Biochemist: The target is a KTSC domain-containing protein from Gammaproteobacteria: MKPHSIDSSIFSLVRYDATSGLLELEYINGSSRRWLGVPVRVYHTFCRARDPDAFFRSCIDGHYTSLRGKLTF

The starting antibody Fv, numbered sequentially along each chain, is: VH: QVQLVQSGAEVKKPGASVKVSCKASGYTFTPDIINWVRQATGQGLEWMGWISLNNGFKGYAQKFQGRVTMTRNTSISTAYMELSSLRSEDTAVYYCARLNTKSEEASFAYWGQGTTVTVSS VL: QSVLTQPPSVSAAPGQKVTISCSGSSSIMRQYGVSWYQQLPGTAPKLLIYDDNKRPSGIPDRFSGSKSGTSATLGITGLQTGDEADYYCGTDGDSPYTLVVFGGGTKLTVL

Here is the predicted structure of the unmutated complex.
């Protein structure tokens, strides 16, 4: 997966694998979270969103099976 | 109460295919994944892959690429695992399982009862 | 390519304590919670421990889990003959093509 930067106050990088729908979001503090089964259309919309943080909260978080990333606490 | 109920035992000849079903019941349909795990007699657990019941996304262990196909029917909350070109070393108990390790509540791993597949001439 | 290593067998007398180890790479052991499963003969595995040290409801407190560095440990006190089983550690893997990783299993014999 190639990382892409995103204009966000929360996230620094996004990674996506279209075959599995794996979406990985890296927080600015270096921790990350992953979701499985994210459709490519949702990934593209997220990357183009005017407000990626709002899109994440309303359309990604809680909508797909999440996996543990690096511990932040 | 969550249950994963699998189809019955199968006896197959080498070169054939087998398709095992796994019906999820006892909870609201959610964006969960089903894992497939097998275990040959006297051997350890071997992860084969996963499928999302919601949207059909999947991932297979490299060992099974080209021989395994995982599918689902969302209207009956059922996942399927099909293994082709069977060999004697595919003789095993095949499990479906929900193996989530994180939950706000103590979410438990749920295993199907297992499906014995015997490959013999 | 994460591999979880367990001893192939352990044994102890009824009433004693036993521990079972599970070691793996830094990449998975430091980032993901470890689960432990009990498999009694002829049955599906059953979850004993999740997130390194948490017990599901119904699992007695004589089963415990811990993790230090790249090694996790299942502890069983007050051993009973009914504890004779295979024990597996497991965790999330690094990729959707190795999503779940299991240890090789440890056979516990109660003598």
């Amino acid at each position: 997966m190639k990382p892409h930067s995103i204009d966000s106050s929360i996230f620094s990088l996004v990674r996506y694998d279209a075959t599995s729908g794996l979406l990985e979001l890296e927080y600015i503090n270096g921790s990350s979270r992953r979701w499985l089964g994210v459709p490519v259309r949702v990934y593209h919309t997220f990357c183009r969103a005017r407000d990626p943080d709002a899109f994440f909260r309303s359309c990604i978080d809680g909508h797909y099976t999440s996996l543990r990333g690096k511990l932040t606490f | 109460q969550v249950q994963l109920v699998q189809s019955g035992a199968e006896v197959k000849k080498p070169g054939a295919s087998v398709k095992v079903s796994c019906k999820a019941s006892g909870y609201t349909f959610t964006p969960d994944i089903i894992n497939w795990v097998r275990q040959a007699t006297g051997q350890g657990l071997e992860w084969m892959g996963w499928i999302s019941l919601n949207n059909g996304f999947k991932g297979y262990a490299q060992k099974f690429q080209g021989r395994v196909t995982m599918t689902r029917n969302t209207s009956i909350s059922t996942a399927y695992m099909e293994l082709s070109s069977l060999r004697s070393e595919d003789t095993a108990v095949y499990y479906c399982a929900r193996l989530n390790t994180k939950s706000e509540e103590a979410s438990f791993a749920y295993w199907g009862q297992g499906t014995t597949v015997t490959v013999s001439s | 390519q994460s591999v979880l290593t367990q001893p192939p067998s352990v044994s102890a007398a009824p009433g004693q304590k036993v521990t079972i180890s599970c070691s793996g790479s830094s990449s998975i052991m430091r980032q993901y919670g470890v689960s432990w499963y009990q498999q009694l003969p002829g049955t599906a595995p059953k979850l004993l421990i999740y997130d390194d040290n948490k017990r599901p409801s119904g699992i007695p407190d004589r089963f415990s889990g811990s993790k230090s560095g790249t090694s996790a440990t299942l502890g069983i006190t007050g051993l009973q003959t009914g504890d004779e089983a295979d024990y597996y550690c497991g965790t999330d893997g690094d990729s959707p093509y190795t999503l779940v990783v299991f240890g090789g299993g440890t056979k516990l014999t109660v003598l």

Structural biologist: All the structures and binding effects here are computed, and would take experiments to confirm.

Biochemist: What do VH L99F, E104D and E105D do together?

Structural biologist: The variant ranks higher than the start and becomes the reference, the design we build on and compare against. In CDR-H3, a leucine becomes aromatic and two acidic side chains shorten. None of them contacts the target steadily before or after, so the contacts leave the gain unexplained.

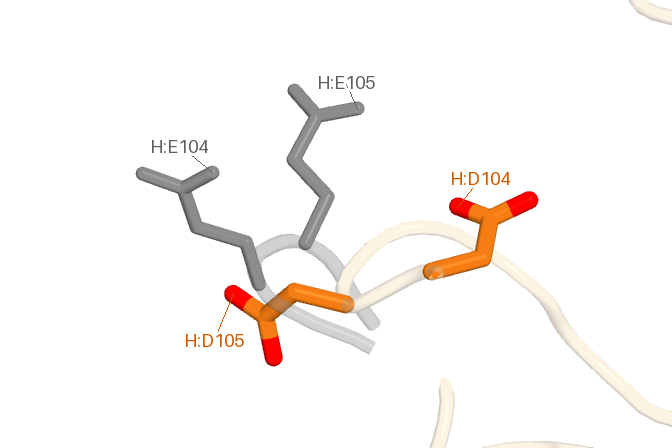
VH E104D and E105D, with old side chains gray and new ones orange; target residues, blue when present, are too distant to be drawn. Here and below, any dashes link polar atoms that lie close in one sampled model; a bond that most other predictions lack is treated as absent in the text.

Biochemist: What about VH K102R?

Structural biologist: Predicted affinity is about the same, so the reference stays. The CDR-H3 lysine only grazes target S66 and R68, and arginine keeps the charge while finding no stable partner. There seems to be little at stake in this exchange.

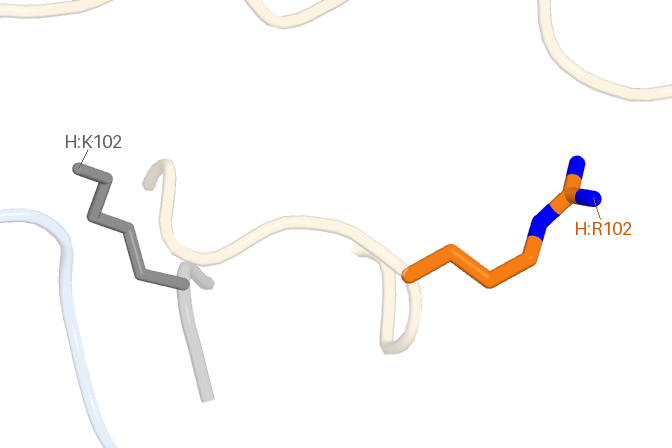
VH K102R, with no target residue near enough to show.

Biochemist: Suppose VH F57Y comes with VL G33W and D94L?

Structural biologist: That ranks level with the reference and is not kept. In CDR-H2, VH F57 lies against two target loops, at T19, S20 and G21 and at G37, V38 and P39. Tyrosine covers all of these except V38.

VL W33 rests on target R68, which glycine hardly reaches. VL L94 hydrogen-bonds through its backbone to target R34, where aspartate only brushes R34 and K70. Meanwhile, VL Q31 loses its contact with target K70, so gains and losses may cancel.

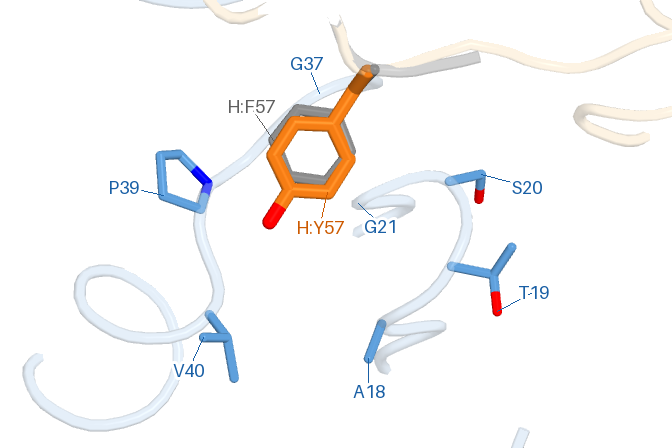
VH F57Y beside target T19, S20, G21, G37 and P39.

Biochemist: How does VL Y97I fare?

Structural biologist: It ranks lower. The CDR-L3 tyrosine leans on target D17 and hydrogen-bonds to it, whereas isoleucine, with neither ring nor hydroxyl, makes no lasting contact. The binder also shifts, bringing VH F99 against target T65, and VH D104 against target L67 with a backbone hydrogen bond to R68. Those additions apparently fail to make up for the tyrosine.

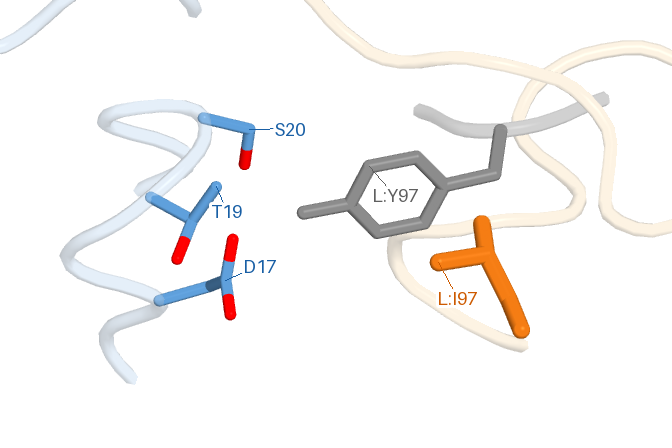
VL Y97I with target D17, T19 and S20.

Biochemist: And VH F57N with VL P96E?

Structural biologist: Predicted affinity is far lower. The replacements remove the ring spanning the two target loops and the CDR-L3 proline that sits against target S20 and L22. The variant cannot be placed reliably, so its contacts are unknown. Polar side chains may suit these packing sites poorly, but I cannot divide the blame.

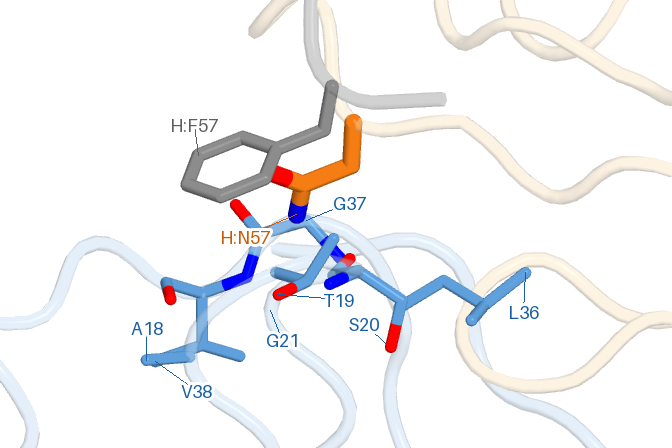
VH F57N, overlaid on the reference pose near target T19, S20, G21 and G37.

Biochemist: What does VH F57Q do alone?

Structural biologist: This variant ranks lower, which shows that VH 57 matters in its own right. No dependable binding arrangement emerges. My inference is that a flexible, polar glutamine cannot supply the broad, flat face that phenylalanine lays over target G21, G37 and P39.

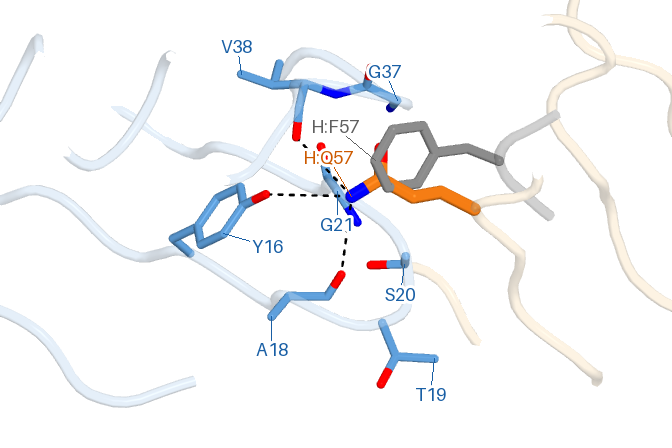
VH F57Q with target T19, S20, G21, G37 and V38.

Biochemist: How about VH W50L plus F57T?

Structural biologist: Predicted affinity is lower. In the reference, VH W50 sits against target S20 and L36, next to the patch under VH F57. Both CDR-H2 aromatics give way to smaller side chains, which plausibly leaves that surface poorly covered. The new geometry is uncertain, though, and the tryptophan's own share is not isolated.

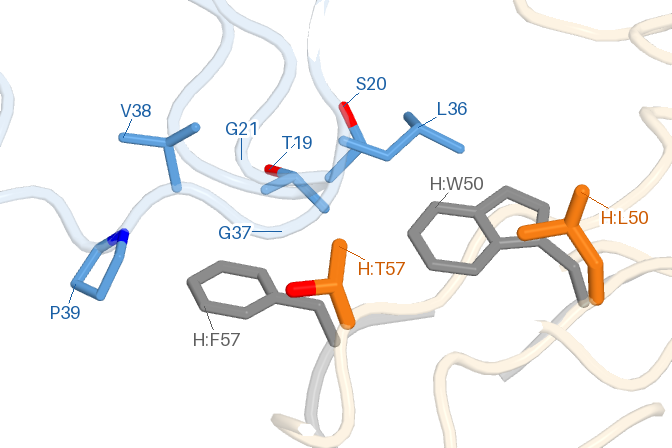
VH W50L and F57T, overlaid on the reference pose near target S20, L36, G37 and P39.

Biochemist: What happens with VL P96S?

Structural biologist: The ranking is essentially unchanged, and proline stays. Serine gives up the packing against target S20 and L22, the binder moves, and VL Y97 loses its hydrogen bond to target D17. Neither interaction looks indispensable, so that bond alone may not explain the cost of VL Y97I.

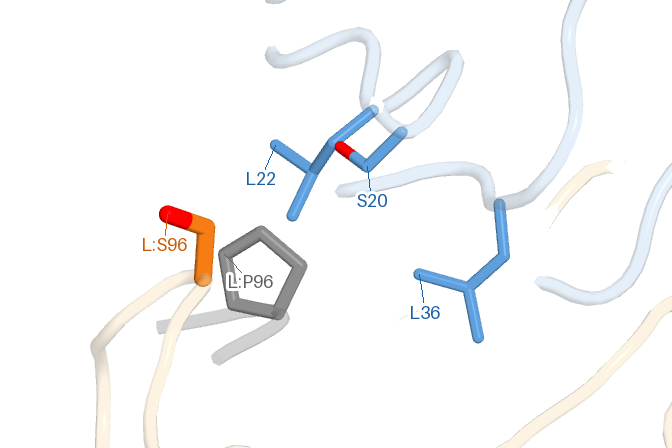
VL P96S with target S20, L22 and L36.

Biochemist: And VH F57T combined with VL Y32Q and P96Y?

Structural biologist: That combination ranks far lower. It removes the VH F57 ring and the VL Y32 ring that rests on target R68, and puts a bulky tyrosine where proline meets target S20 and L22. The predicted placement is too uncertain to read new contacts from. The drop fits the earlier losses at VH 57, though either VL replacement could add to it.

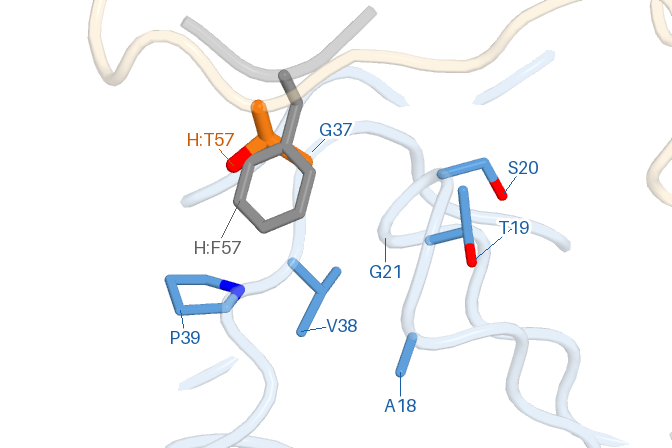
VH F57T with target T19, S20, G21, G37 and P39.

Biochemist: What comes of VL D94Y and Y97L?

Structural biologist: The pair ranks lower. Aspartate at VL 94 skims target R34 and K70, and tyrosine there merely skims R34. Leucine at VL 97 loses the contacts with target D17, the binder shifts, and VL Q31 leaves target K70. As with isoleucine, an aliphatic side chain seems a poor substitute for VL Y97.

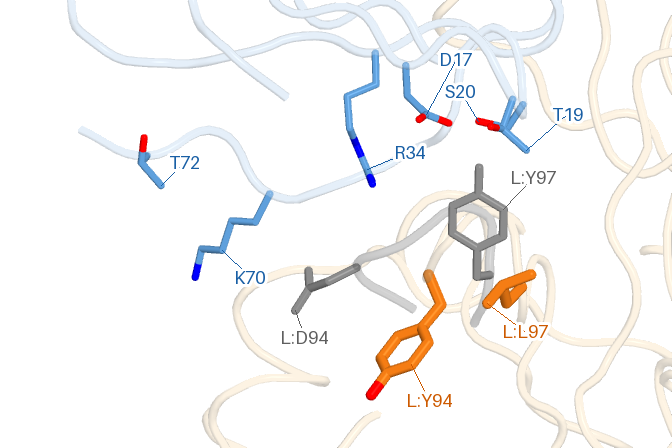
VL D94Y and Y97L with target D17, R34 and K70.

Biochemist: What about VH N100E and K102R with VL Y97F?

Structural biologist: Here predicted affinity is lower, and there is no trustworthy model of the complex. Phenylalanine lacks the hydroxyl that VL Y97 offers target D17, while glutamate adds a charge at VH 100, where asparagine has no regular target contact. VH K102R is neutral alone, so suspicion falls on the other two or on the combination.

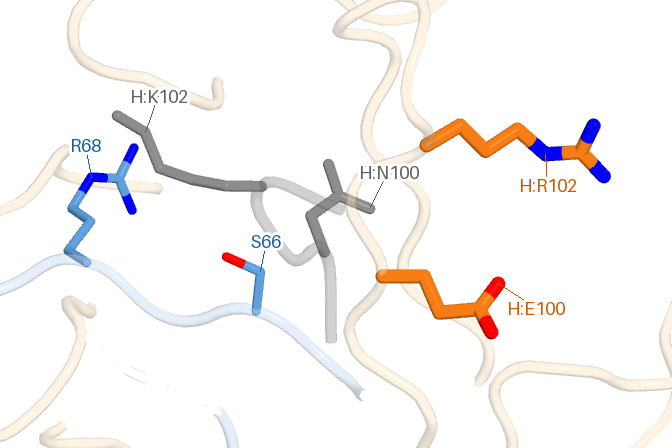
VH N100E and K102R, overlaid on the reference pose near target S66 and R68.

Biochemist: What does VH F57Y do alone?

Structural biologist: It ranks higher and becomes the reference. The ring stays against target S20, G21, G37 and P39, giving up T19 and V38, and the residue gains a hydrogen bond to the backbone of target V40. VH F99 also settles against target T65. Tyrosine probably helps by keeping the flat face while adding a hydroxyl to anchor it. That bond is absent from the earlier, neutral variant containing this replacement.

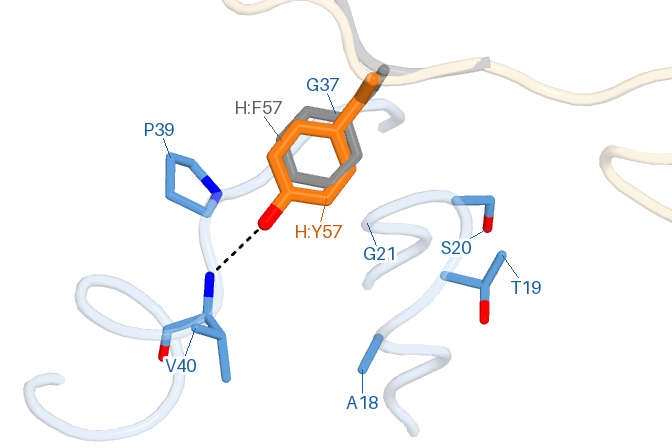
VH F57Y with target S20, G21, G37, P39 and V40.

Biochemist: And VH Y57H?

Structural biologist: Predicted affinity is far lower, with no reliable binding geometry. Histidine is aromatic, but smaller and more polar, so it probably neither covers the loops as well nor reaches the backbone of target V40. Aromaticity alone appears insufficient.

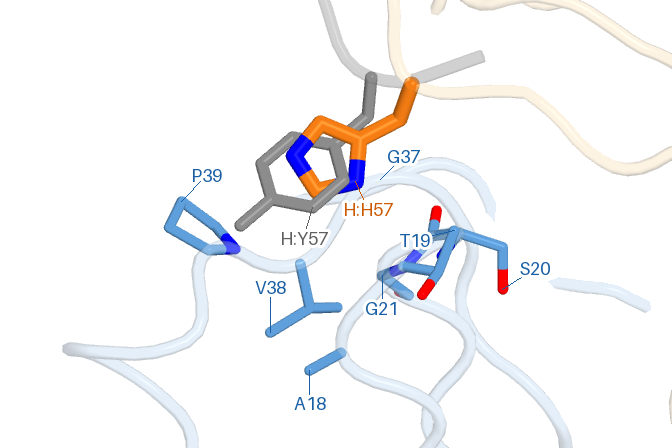
VH Y57H with target S20, G21, G37 and P39.

Biochemist: How do VL G93W and D94N fare?

Structural biologist: This variant ranks far higher and is the new reference. Both original CDR-L3 residues only brush target R34. Now VL N94 lies against that arginine and hydrogen-bonds to it, while VL W93 has no consistent target contact. VH W50 gains contact with target G37 and VH F99 with target L36, although VL Q31 leaves target K70 and VL P96 leaves target S20.

The asparagine's amide offers the visible explanation, but replacing a flexible glycine could also reshape the loop, so the credit belongs to the pair.

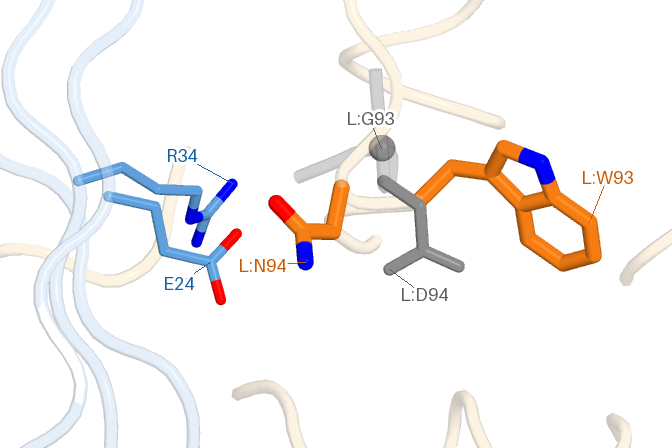
VL G93W and D94N with target E24 and R34.

Biochemist: What about VL R30Y and D92W?

Structural biologist: Together they rank lower. VL 30 has no steady hold on the target with either side chain. VL D92 forms a salt bridge with target R34 in the reference, and tryptophan trades that for packing on target L67. The lost charge pairing or the added bulk may be responsible, though neither is isolated.

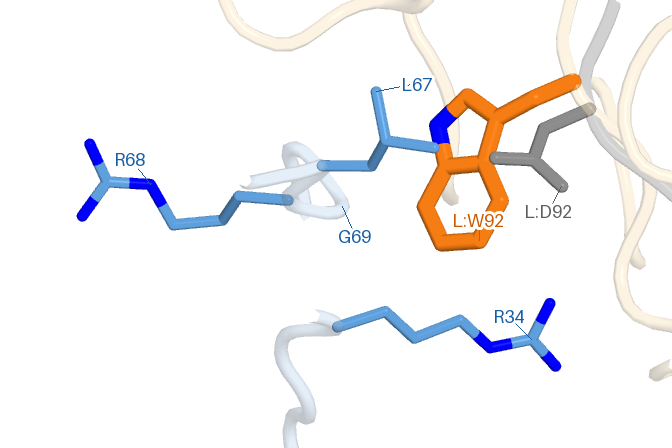
VL D92W with target R34, L67, R68 and G69.

Biochemist: Suppose VL D92W comes with VH Y57V and K58S?

Structural biologist: Then predicted affinity is far lower. Valine retains only target G37 from the tyrosine's patch and loses the V40 bond, while VH 58 remains marginal to target T19 and S20. VL W92 swaps the salt bridge for contact with target L36 and L67.

New hydrogen bonds join VH D104 to target S66 and VL Y32 to target R34, and VL D51 pairs with target K70. These evidently do not compensate, and I suspect the missing ring accounts for much of the drop.

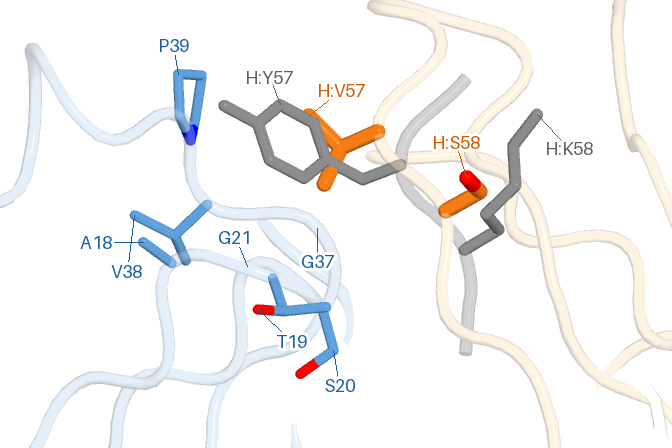
VH Y57V and K58S with target T19, S20, G21, G37 and P39.

Biochemist: And VH N55R and D104K with VL D92S?

Structural biologist: The ranking is about even, so the reference stands. VH 55 exchanges a hydrogen bond to the backbone of target G37 for packing on target P39 and Y64. VH 104 loses salt bridges with target R33 and R68 and its L67 contact, but keeps its packing and backbone-to-backbone bond with R68. VL S92 loses the salt bridge with target R34.

Elsewhere, VH Y57 gains target V38, VL Q31 regains target K70, and the VL W93 backbone bonds to target R34, while VH W50 and F99 lose target G37 and L36 respectively. The salt bridges thus seem replaceable when other contacts change with them.

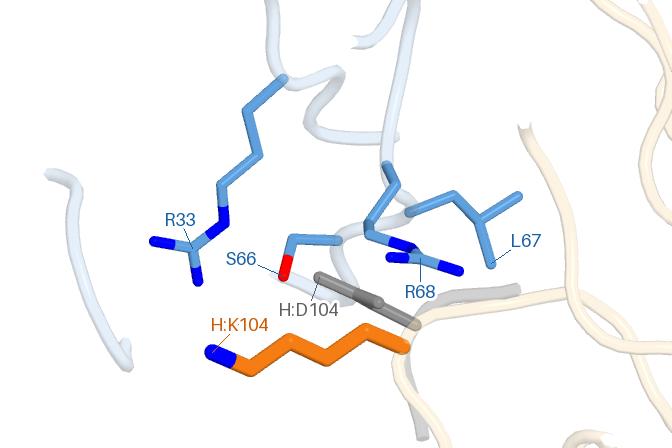
VH D104K with target R33, S66, L67 and R68.

Biochemist: Which design comes out best overall?

Structural biologist: The one carrying VH F57Y, L99F, E104D and E105D with VL G93W and D94N. It ranks far higher than the start, and its interface is confidently predicted: VH: QVQLVQSGAEVKKPGASVKVSCKASGYTFTPDIINWVRQATGQGLEWMGWISLNNGYKGYAQKFQGRVTMTRNTSISTAYMELSSLRSEDTAVYYCARFNTKSDDASFAYWGQGTTVTVSS VL: QSVLTQPPSVSAAPGQKVTISCSGSSSIMRQYGVSWYQQLPGTAPKLLIYDDNKRPSGIPDRFSGSKSGTSATLGITGLQTGDEADYYCGTDWNSPYTLVVFGGGTKLTVL

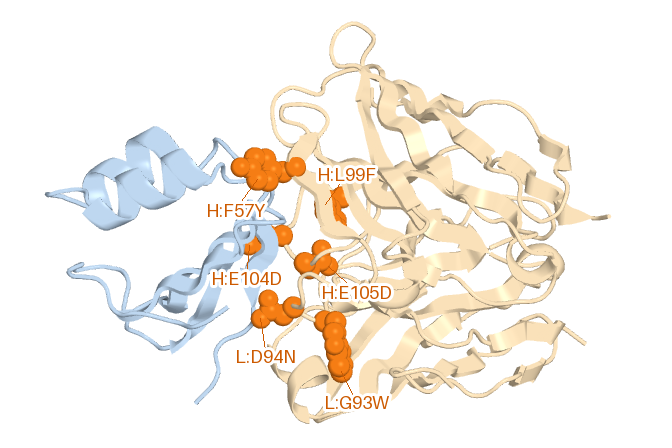
The final complex, with the target pale blue, the binder pale orange and side chains that differ from the start as orange spheres.

Biochemist: So what does this target want from a binder?

Structural biologist: The predictions most clearly favor a six-membered aromatic ring at VH 57, ideally tyrosine, covering the loops around target G21 and G37 and bonding to the V40 backbone. Nearby, hydrophobic VH I33, W50 and F99 gather on target L36, and VH F99 joins VH A106 and VL L99 on target L67.

Around the target's arginines, the favored design uses polar partners: VL D92 and N94 for R34, with VL W93 alongside, VH D104 for R33 and R68, and VL D51 for R68. Not every salt bridge appears essential.

The predictions argue against smaller polar or aliphatic residues at VH 57 and, less certainly, tryptophan at VL 92. They also favor keeping VL Y97, even though it has no steady target contact in the final model.